# Fitting a minibinder to the chaperone SycD/LcrH

How can a small protein cover a surface where oily side chains lie among charged ones? It must shield hydrocarbon from water while leaving each charge either solvated or paired. That is the problem posed by this largely helical site on the putative type III secretion chaperone SycD/LcrH from Protochlamydia. Every structure and outcome here is a computational prediction, with nothing measured.

Target sequence: MARKKALSGGQDKQSVLQRERFESIKQQLILYLLEQGIISRESLHLDEENAKKLYERAYQLYSAGKYREAKGLFAILLLLDSTDYNFIYGMATCCLMLKEYGEAARGYIQCGIVDAQNPMPYFYAADCYLHNNDWISACVALRIVIKRAQGKPEYVEITHRTQLTLDALAPSTNKSSKPGVARTS

Starting binder, with 68 residues and three helices: MSFFDFSPENYQERDRKILEKAENGDDFSDEDVALYLYYYFLYDLASFFSSFFGDDGPDLFASFFRLA

Co-folded model of the target and the binder:
């Protein structure tokens, strides 16, 4: 879905070279994992039905609290379809539950690029940044949540919680301002 | 470029640049997409899989495929 659309900007030489380098690096990773016995050639043969079964298994592991195992299945799925939103989201959420906040935040940003109208990835990215004490990035992510949720009744509760968090963070992110100037954002 | 050229130390600045573009509604360049949807993603996958090369690697491998 997003992998072709995300690469549809013009036919410049730099774009083509970057895609070729990406596919080369991806192939090196696949060959390395095959050589190490971590994956098999049978696991590389995924049709839509088998991918759905692996995704459902990963979700079951996640629901049972087996986050590292679920992350492994999402990683296998992503090795084969690196821009599928549900696989990116699943791996990012496993990282979040494993307290790997930097990796989780990067995954949630990837989800937000793939699905431009969805506020939820940035809500979770902000949570990751808060755990890493990166309050500036958290505030930017939360403002994106507000913008993407605007006018959508299904996100009223998230919008309210997000605004409360933004209000609470304002003193921490406004370090260049003098004391005594109130900020609402 | 090797996937180790995208070490995590640079992620905060690059995260912030992408977040600011998303906040402003700016278009993502082909380079932005390649960095975030492809290179950082592959680095995180490679880092995760590298964790299996210690004593636990064979057991973790078996758990991934015997669960299917």
């Amino acid at each position: 879905m997003a992998r072709k659309k995300a690469l549809s900007g013009g036919q410049d030489k730099q774009s083509v070279l970057q895609r070729e380098r990406f596919e080369s690096i991806k192939q090196q990773l696949i060959l390395y994992l095959l050589e190490q016995g971590i994956i098999s050639r049978e696991s590389l043969h995924l049709d839509e039905e088998n991918a759905k079964k692996l995704y459902e298994r990963a979700y079951q592991l996640y629901s049972a609290g087996k986050y590292r195992e679920a992350k492994g299945l999402f990683a296998i799925l992503l090795l084969l379809d690196s821009t599928d939103y549900n696989f990116i989201y699943g791996m990012a959420t496993c990282c979040l539950m494993l307290k790997e906040y930097g990796e989780a935040a990067r995954g949630y940003i990837q989800c937000g690029i793939v699905d431009a109208q969805n506020p939820m990835p940035y809500f979770y990215a902000a949570d990751c940044y808060l755990h890493n004490n990166d309050w500036i990035s958290a505030c930017v992510a939360l403002r994106i949540v507000i913008k993407r949720a605007q006018g959508k009744p299904e996100y009223v509760e998230i919008t309210h919680r997000t605004q409360l968090t933004l209000d609470a963070l304002a003193p921490s992110t406004n370090k260049s301002s003098k004391p005594g100037v109130a900020r609402t954002s | 470029m090797s996937f180790f050229d995208f070490s995590p130390e640079n992620y905060q600045e690059r995260d912030r640049k992408i977040l600011e573009k998303a906040e402003n509604g700016d278009d993502f360049s082909d380079e932005d997409v390649a960095l975030y949807l492809y290179y950082y993603f592959l680095y995180d996958l490679a880092s995760f899989f590298s964790s299996f090369f210690g004593d636990d690697g064979p057991d973790l491998f078996a758990s991934f495929f015997r669960l299917a």

Edits are always to the binder, and each variant is built from the running best and compared with it.

## The central helix and the chain ends

What happens when Asp44 changes to Val and Ser51 to Glu? In the central helix, Asp44 forms a salt bridge with target Arg106 but lies against the like-charged Glu103. Ser51 hydrogen-bonds to target Arg68.

Result: The pair is predicted to be advantageous and becomes the running best. The binder shifts, with Val44 resting on target Ala75 and Met91, and Glu51 pairing with target Arg68 and Lys71 despite nearby Glu100. Binder Asp15 takes over the bridge to Arg106. Both nonpolar packing and charge pairing may contribute.

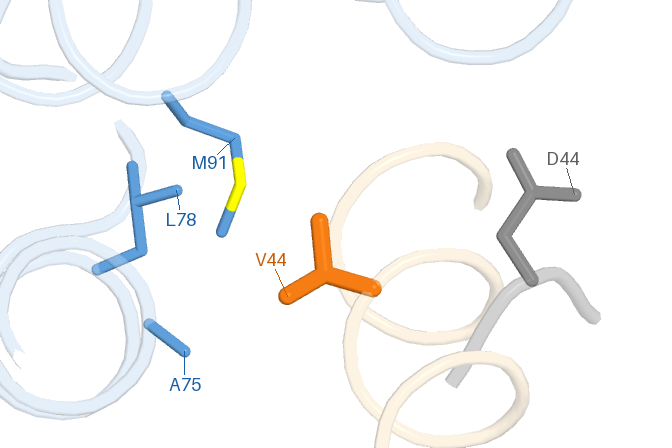
Asp44 to Val beside target Ala75, Leu78 and Met91, with the old side chain gray, the new one orange and target residues blue. These views use one predicted model apiece and draw its polar contacts as dashes; the description keeps to bonds found in a majority of the models.

How does the design respond to Tyr11 to Gly with Ala68 to Gln? Tyr11, in the first helix, leans on target Arg106, while the terminal Ala68 has no lasting partner.

Result: This variant is predicted to be tolerated, making little difference, so the running best stays. The Gly11 backbone hydrogen-bonds to target Arg106, and Gln68 meets target Gln28. The tyrosine ring appears dispensable.

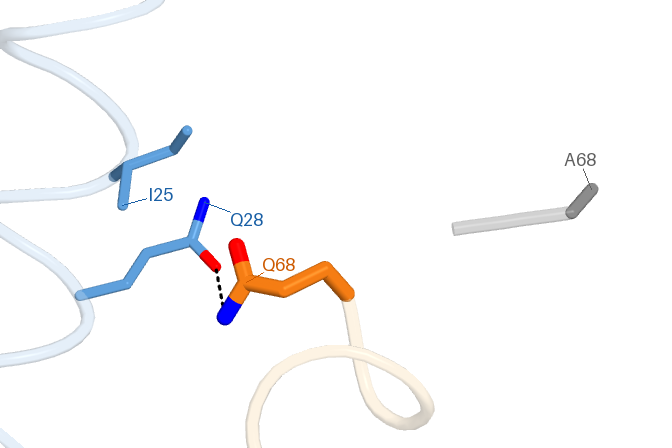
Ala68 to Gln near target Ile25 and Gln28.

What follows from Phe48 to Arg and Phe65 to Leu? Phe48, in the central helix, covers target Gly72 and Ala75. Phe65, in the third, contacts target Gln18, Phe22 and Ile25.

Result: The edits are predicted to be damaging. Arg48 keeps only Ala75, and Leu65 just grazes Ile25. A charged group probably suits the small nonpolar patch poorly, and leucine offers less surface than a ring.

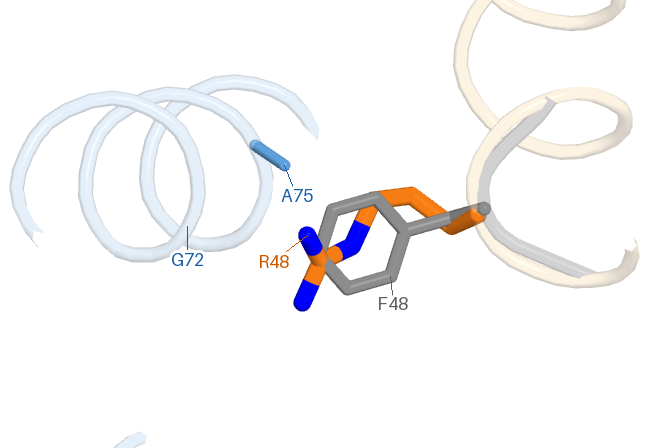
Phe48 to Arg beside target Gly72 and Ala75.

## The first helix and the C-terminal region

What do Ile18 to Leu, Ala22 to Tyr and Phe64 to Gln do together? Ile18 lies on target Ile109 and Ile113, and Ala22 brushes target Tyr122 and Ile144. Phe64 touches target Ile25 and has a backbone hydrogen bond with Arg21.

Result: The combination is predicted to be severely damaging. No reliable placement of the binder emerges, so contacts cannot explain why. Crowding by tyrosine in alanine's space is one possibility.

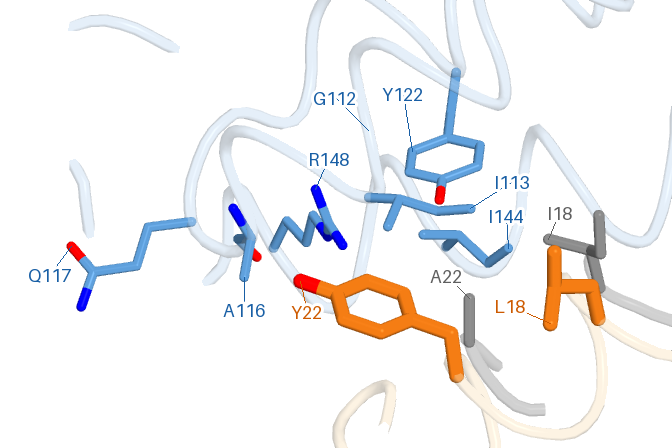
Ala22 to Tyr and Ile18 to Leu, with target residues including Ile113, Tyr122 and Ile144.

How do Glu23 to Ile and Ala68 to Phe fare? Glu23 lies along target Val140 and Ile144, with a salt bridge to Arg143 and a backbone hydrogen bond to Lys147. Ala68 is unengaged.

Result: They are predicted to be damaging. Ile23 keeps the packing and backbone bond but loses the salt bridge, while Phe68 reaches target Ile25 and Gln28. The added nonpolar contact seemingly fails to repay the lost charge pair.

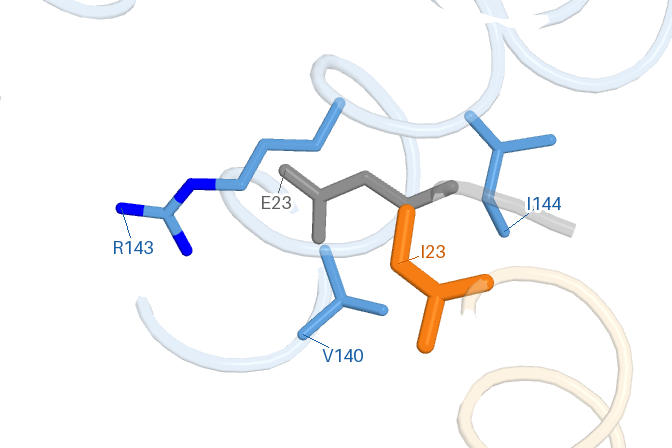
Glu23 to Ile against target Val140, Arg143 and Ile144.

What about Asp15 to Asn with Leu67 to Val? Asp15 pairs with target Arg106 and touches Ile109, whereas Leu67, in the tail, makes no persistent contact.

Result: This variant is predicted to be damaging. Asn15 still touches Ile109, and Val67 skims target Gln28. Asparagine has nearly aspartate's shape without its charge, making the missing salt bridge the likelier cause.

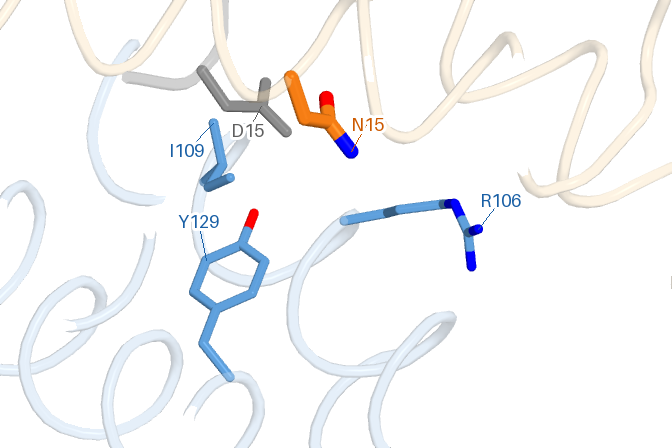
Asp15 to Asn near target Arg106, Ile109 and Tyr129.

## Rings and charges across the helices

What is the effect of Tyr40 to Ile and Phe53 to Arg, both in the central helix? Tyr40 nestles among target Ile88, Arg106, Gly107 and Gln110, while Phe53 only grazes target Gln28.

Result: The effect is predicted to be damaging. Ile40 contacts target Met91 and Gln110, and Arg53 finds no stable partner. The binder moves, drawing its Ile18 and Val33 off target Ile113. Isoleucine may be too short to fill the ring's place.

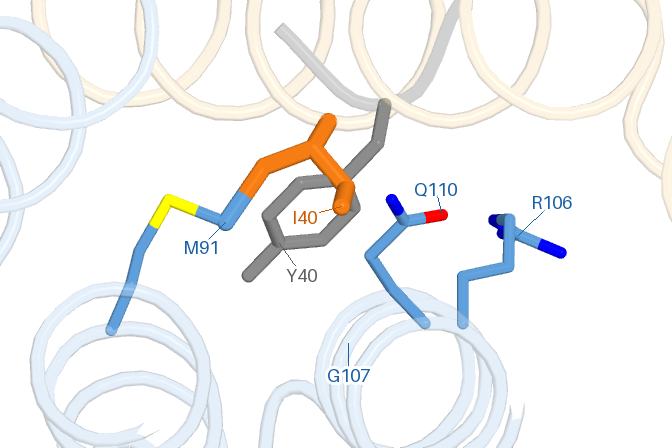
Tyr40 to Ile among target Met91, Arg106, Gly107 and Gln110.

What if Leu19 changes to Tyr, Phe52 to Tyr and Phe64 to Glu? Leu19 sits among target Ile109, Tyr122, Tyr129, Ser137 and Ala141. Phe52 meets target Tyr32, and Phe64 contacts target Ile25 and Arg21.

Result: Together these are predicted to be severely damaging, leaving no trustworthy arrangement of the complex. Tyrosine might overfill the space around position 19, or glutamate might bring charge onto a nonpolar surface, but neither idea is tested alone.

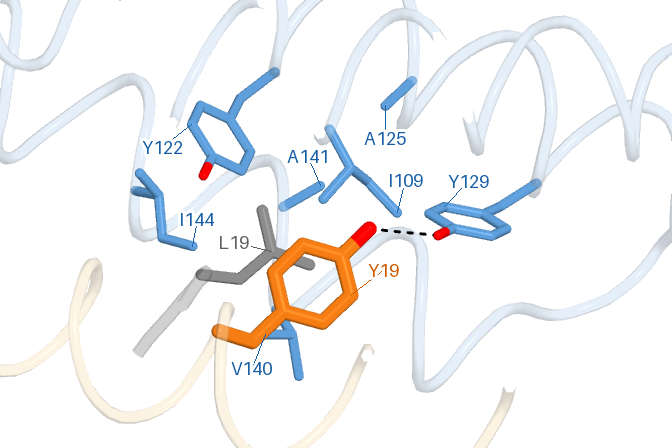
Leu19 to Tyr amid target residues including Ile109, Tyr122 and Tyr129.

Where do Glu51 to Gly and Arg66 to His lead? Glu51 bridges to target Arg68 and Lys71, and Arg66, in the tail, lightly touches target Arg21.

Result: The pair is predicted to be damaging. Neither new residue holds a contact, and the binder repositions. Losing the salt bridges is a plausible cause, and flexible glycine may also loosen the helix.

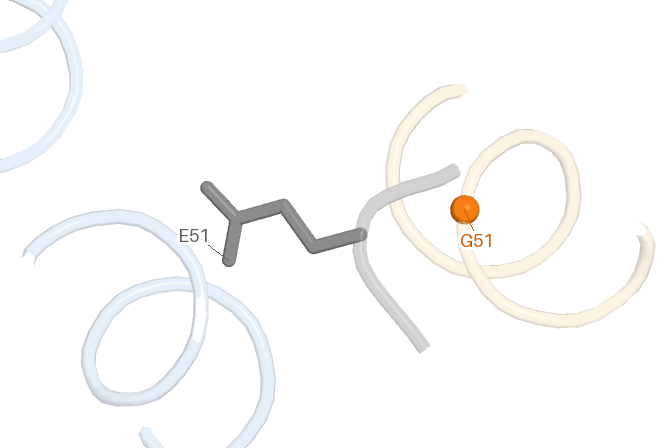
Glu51 to Gly, with no target residue near enough to draw.

How does Glu51 to Arg behave alongside Phe64 to Tyr? Besides its basic partners, Glu51 has the target's acidic Glu100 nearby. Phe64 rests on target Ile25 and shares a backbone hydrogen bond with Arg21.

Result: These edits are predicted to be damaging. In a shifted complex, Arg51 scarcely reaches target Arg68, and Tyr64 has no steady partner. Reversing the charge probably turns attraction to Arg68 and Lys71 into repulsion.

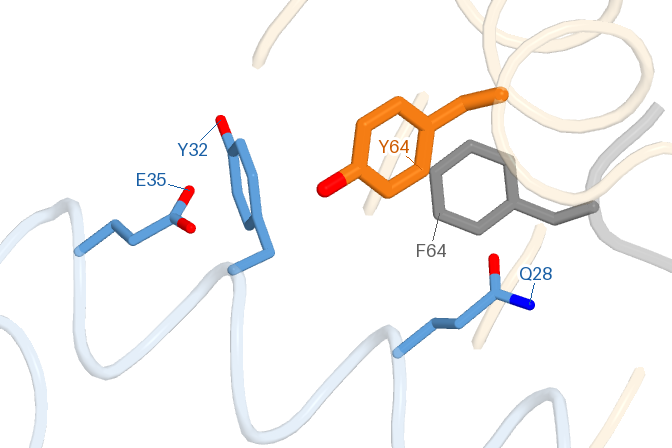
Phe64 to Tyr near target Gln28, Tyr32 and Glu35.

## The central helix and its neighbours

What comes of Tyr11 to Ala and Leu37 to Gly? Tyr11 lies against target Arg106, and Leu37, in the central helix, against target Thr83, Gln110 and Val114.

Result: This variant is predicted to be advantageous, and both edits enter the running best. Ala11 only brushes Arg106, Gly37 skims target Ser82 and Gln110, and binder Tyr40 gains contact with target Leu78. Less bulk may let the helix settle, though the contacts offer little explanation.

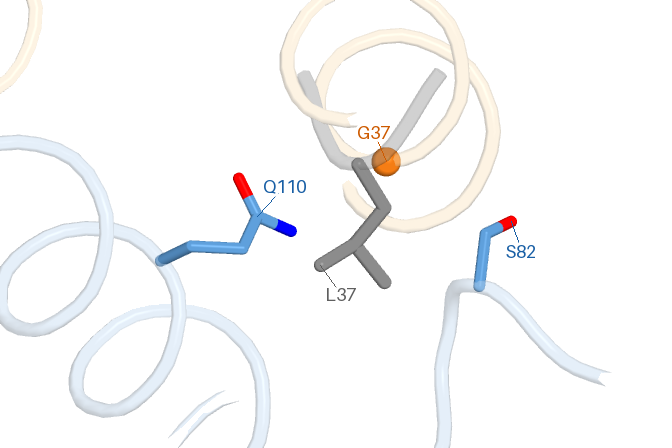
Leu37 to Gly beside target Ser82 and Gln110.

How does the binder take Glu23 to Ala with Leu45 to Asn? Glu23 bridges to target Arg143 and contacts Val140, Ile144 and Lys147. Leu45 presses against target Leu29.

Result: The change is predicted to be severely damaging. Ala23 keeps Ile144 and the backbone bond to Lys147 but loses Arg143 and Val140. Asn45 still meets Leu29, now placing a polar amide against hydrocarbon. Either edit could be costly.

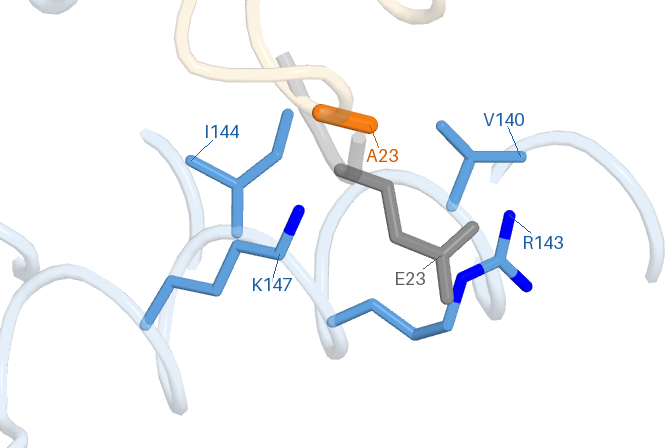
Glu23 to Ala near target Val140, Arg143, Ile144 and Lys147.

What should be expected of Asp15 to Tyr, Phe48 to Gln and Phe64 to Leu? Asp15 pairs with target Arg106. Phe48 now contacts target Ile38 and Ala75, and Phe64 spans target Gln28, Leu29 and Tyr32.

Result: The trio is predicted to be severely damaging, and the binder's position is too uncertain to assign contacts. Removing an acid and two rings may undermine all three helices' contributions at once.

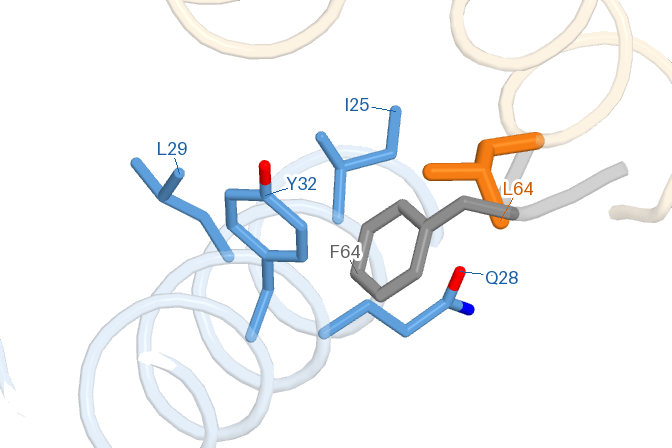
Phe64 to Leu beside target Ile25, Gln28, Leu29 and Tyr32.

What happens with Tyr40 to Phe and Glu51 to Arg? Tyr40 touches target Leu78, Ile88, Arg106, Gly107 and Gln110, while Glu51 pairs with target Arg68 and Lys71.

Result: This combination is predicted to be severely damaging. Phe40 trades Gln110 for target Met91, and Arg51 forfeits the salt bridges. The drop exceeds that of the earlier Arg51 variant, hinting that the tyrosine hydroxyl matters, although the companion edit and background both differ.

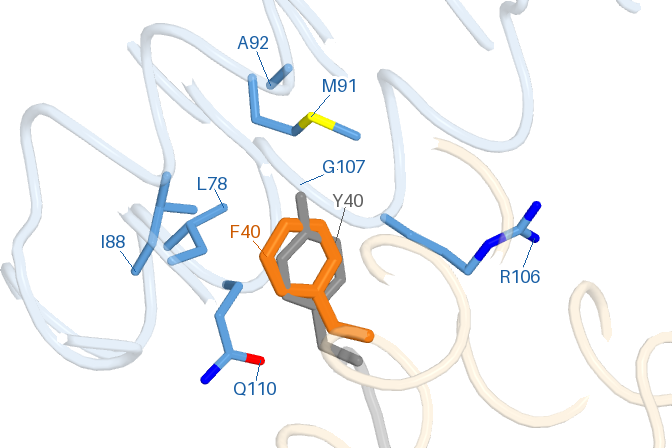
Tyr40 to Phe among target residues including Ile88, Met91 and Gln110.

How do Ala11 to Ser, Ile18 to Ser and Leu45 to Met play out? Ala11 grazes target Arg106, Ile18 covers target Ile109 and Ile113, and Leu45 contacts target Leu29.

Result: The set is predicted to be advantageous and is carried into the running best. Both serines touch the target only lightly, while Met45 spans target Leu29 and Ala75. Binder Tyr38 and Tyr43 gain target Gln18 and Glu103, respectively. Methionine's flexible reach may help, but its share cannot be separated.

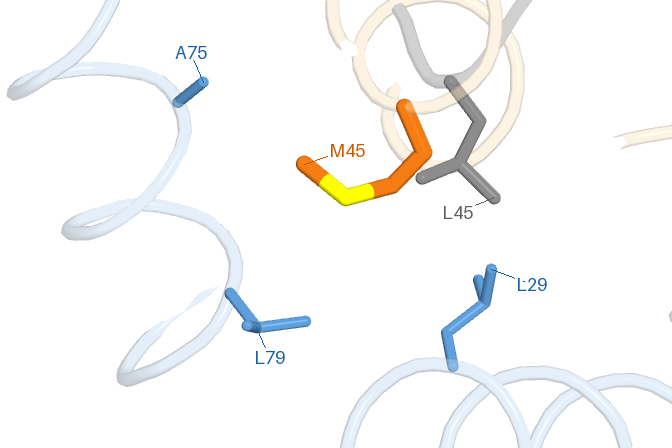
Leu45 to Met near target Leu29, Ala75 and Leu79.

What do Leu42 to Ala and Phe65 to Gln bring? Leu42 leans on target Phe22. Phe65 covers target Ile25 and has a backbone hydrogen bond with Arg21.

Result: They are predicted to be damaging. Ala42 still touches Phe22, but Gln65 disengages, the binder shifts, and its Val44 leaves target Ala75. Reduced nonpolar surface is a likely reason.

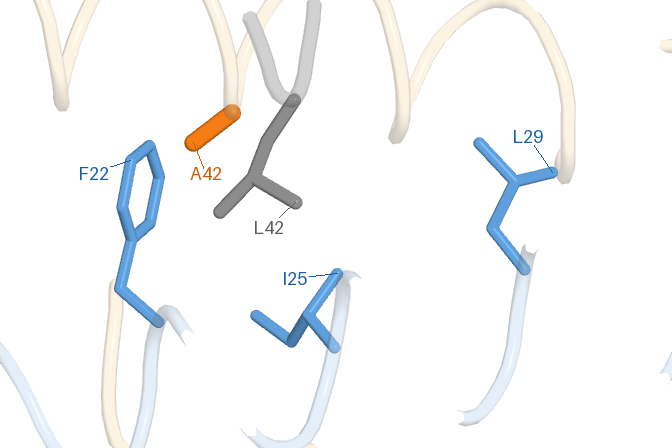
Leu42 to Ala beside target Phe22, Ile25 and Leu29.

## The whole interface

The overall best carries Tyr11 to Ser, Ile18 to Ser, Leu37 to Gly, Asp44 to Val, Leu45 to Met and Ser51 to Glu. Relative to the start, this set is predicted to be strongly advantageous, with a confidently modelled interface.

Final sequence: MSFFDFSPENSQERDRKSLEKAENGDDFSDEDVALYGYYYFLYVMASFFSEFFGDDGPDLFASFFRLA

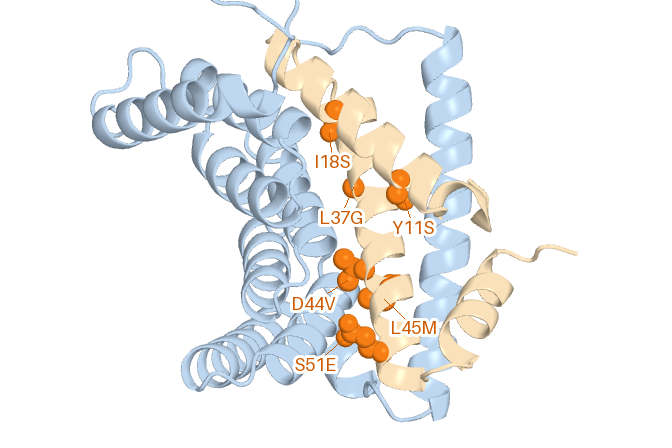
The final complex, with the target pale blue, the binder pale orange and side chains that differ from the start as orange spheres.

Because every variant combines edits, preferences at single positions remain inferences. The predictions favor acids at binder positions 15, 23 and 51, facing target Arg106, Arg143 and the Arg68/Lys71 pair, respectively. They also favor nonpolar Val44, Met45 and Phe48 around target Ala75, Tyr40 beside target Gln110, Leu19 against target Tyr122 and Tyr129, and Phe64 and Phe65 along the target helix bearing Ile25. Binder Phe41 packs broadly but is untested. Small residues suffice at binder positions 11, 18 and 37.

The predictions argue against neutralizing or reversing those acids, enlarging binder residues 19 or 22, putting polar side chains at 45 or 48, and replacing the rings at 40, 64 or 65.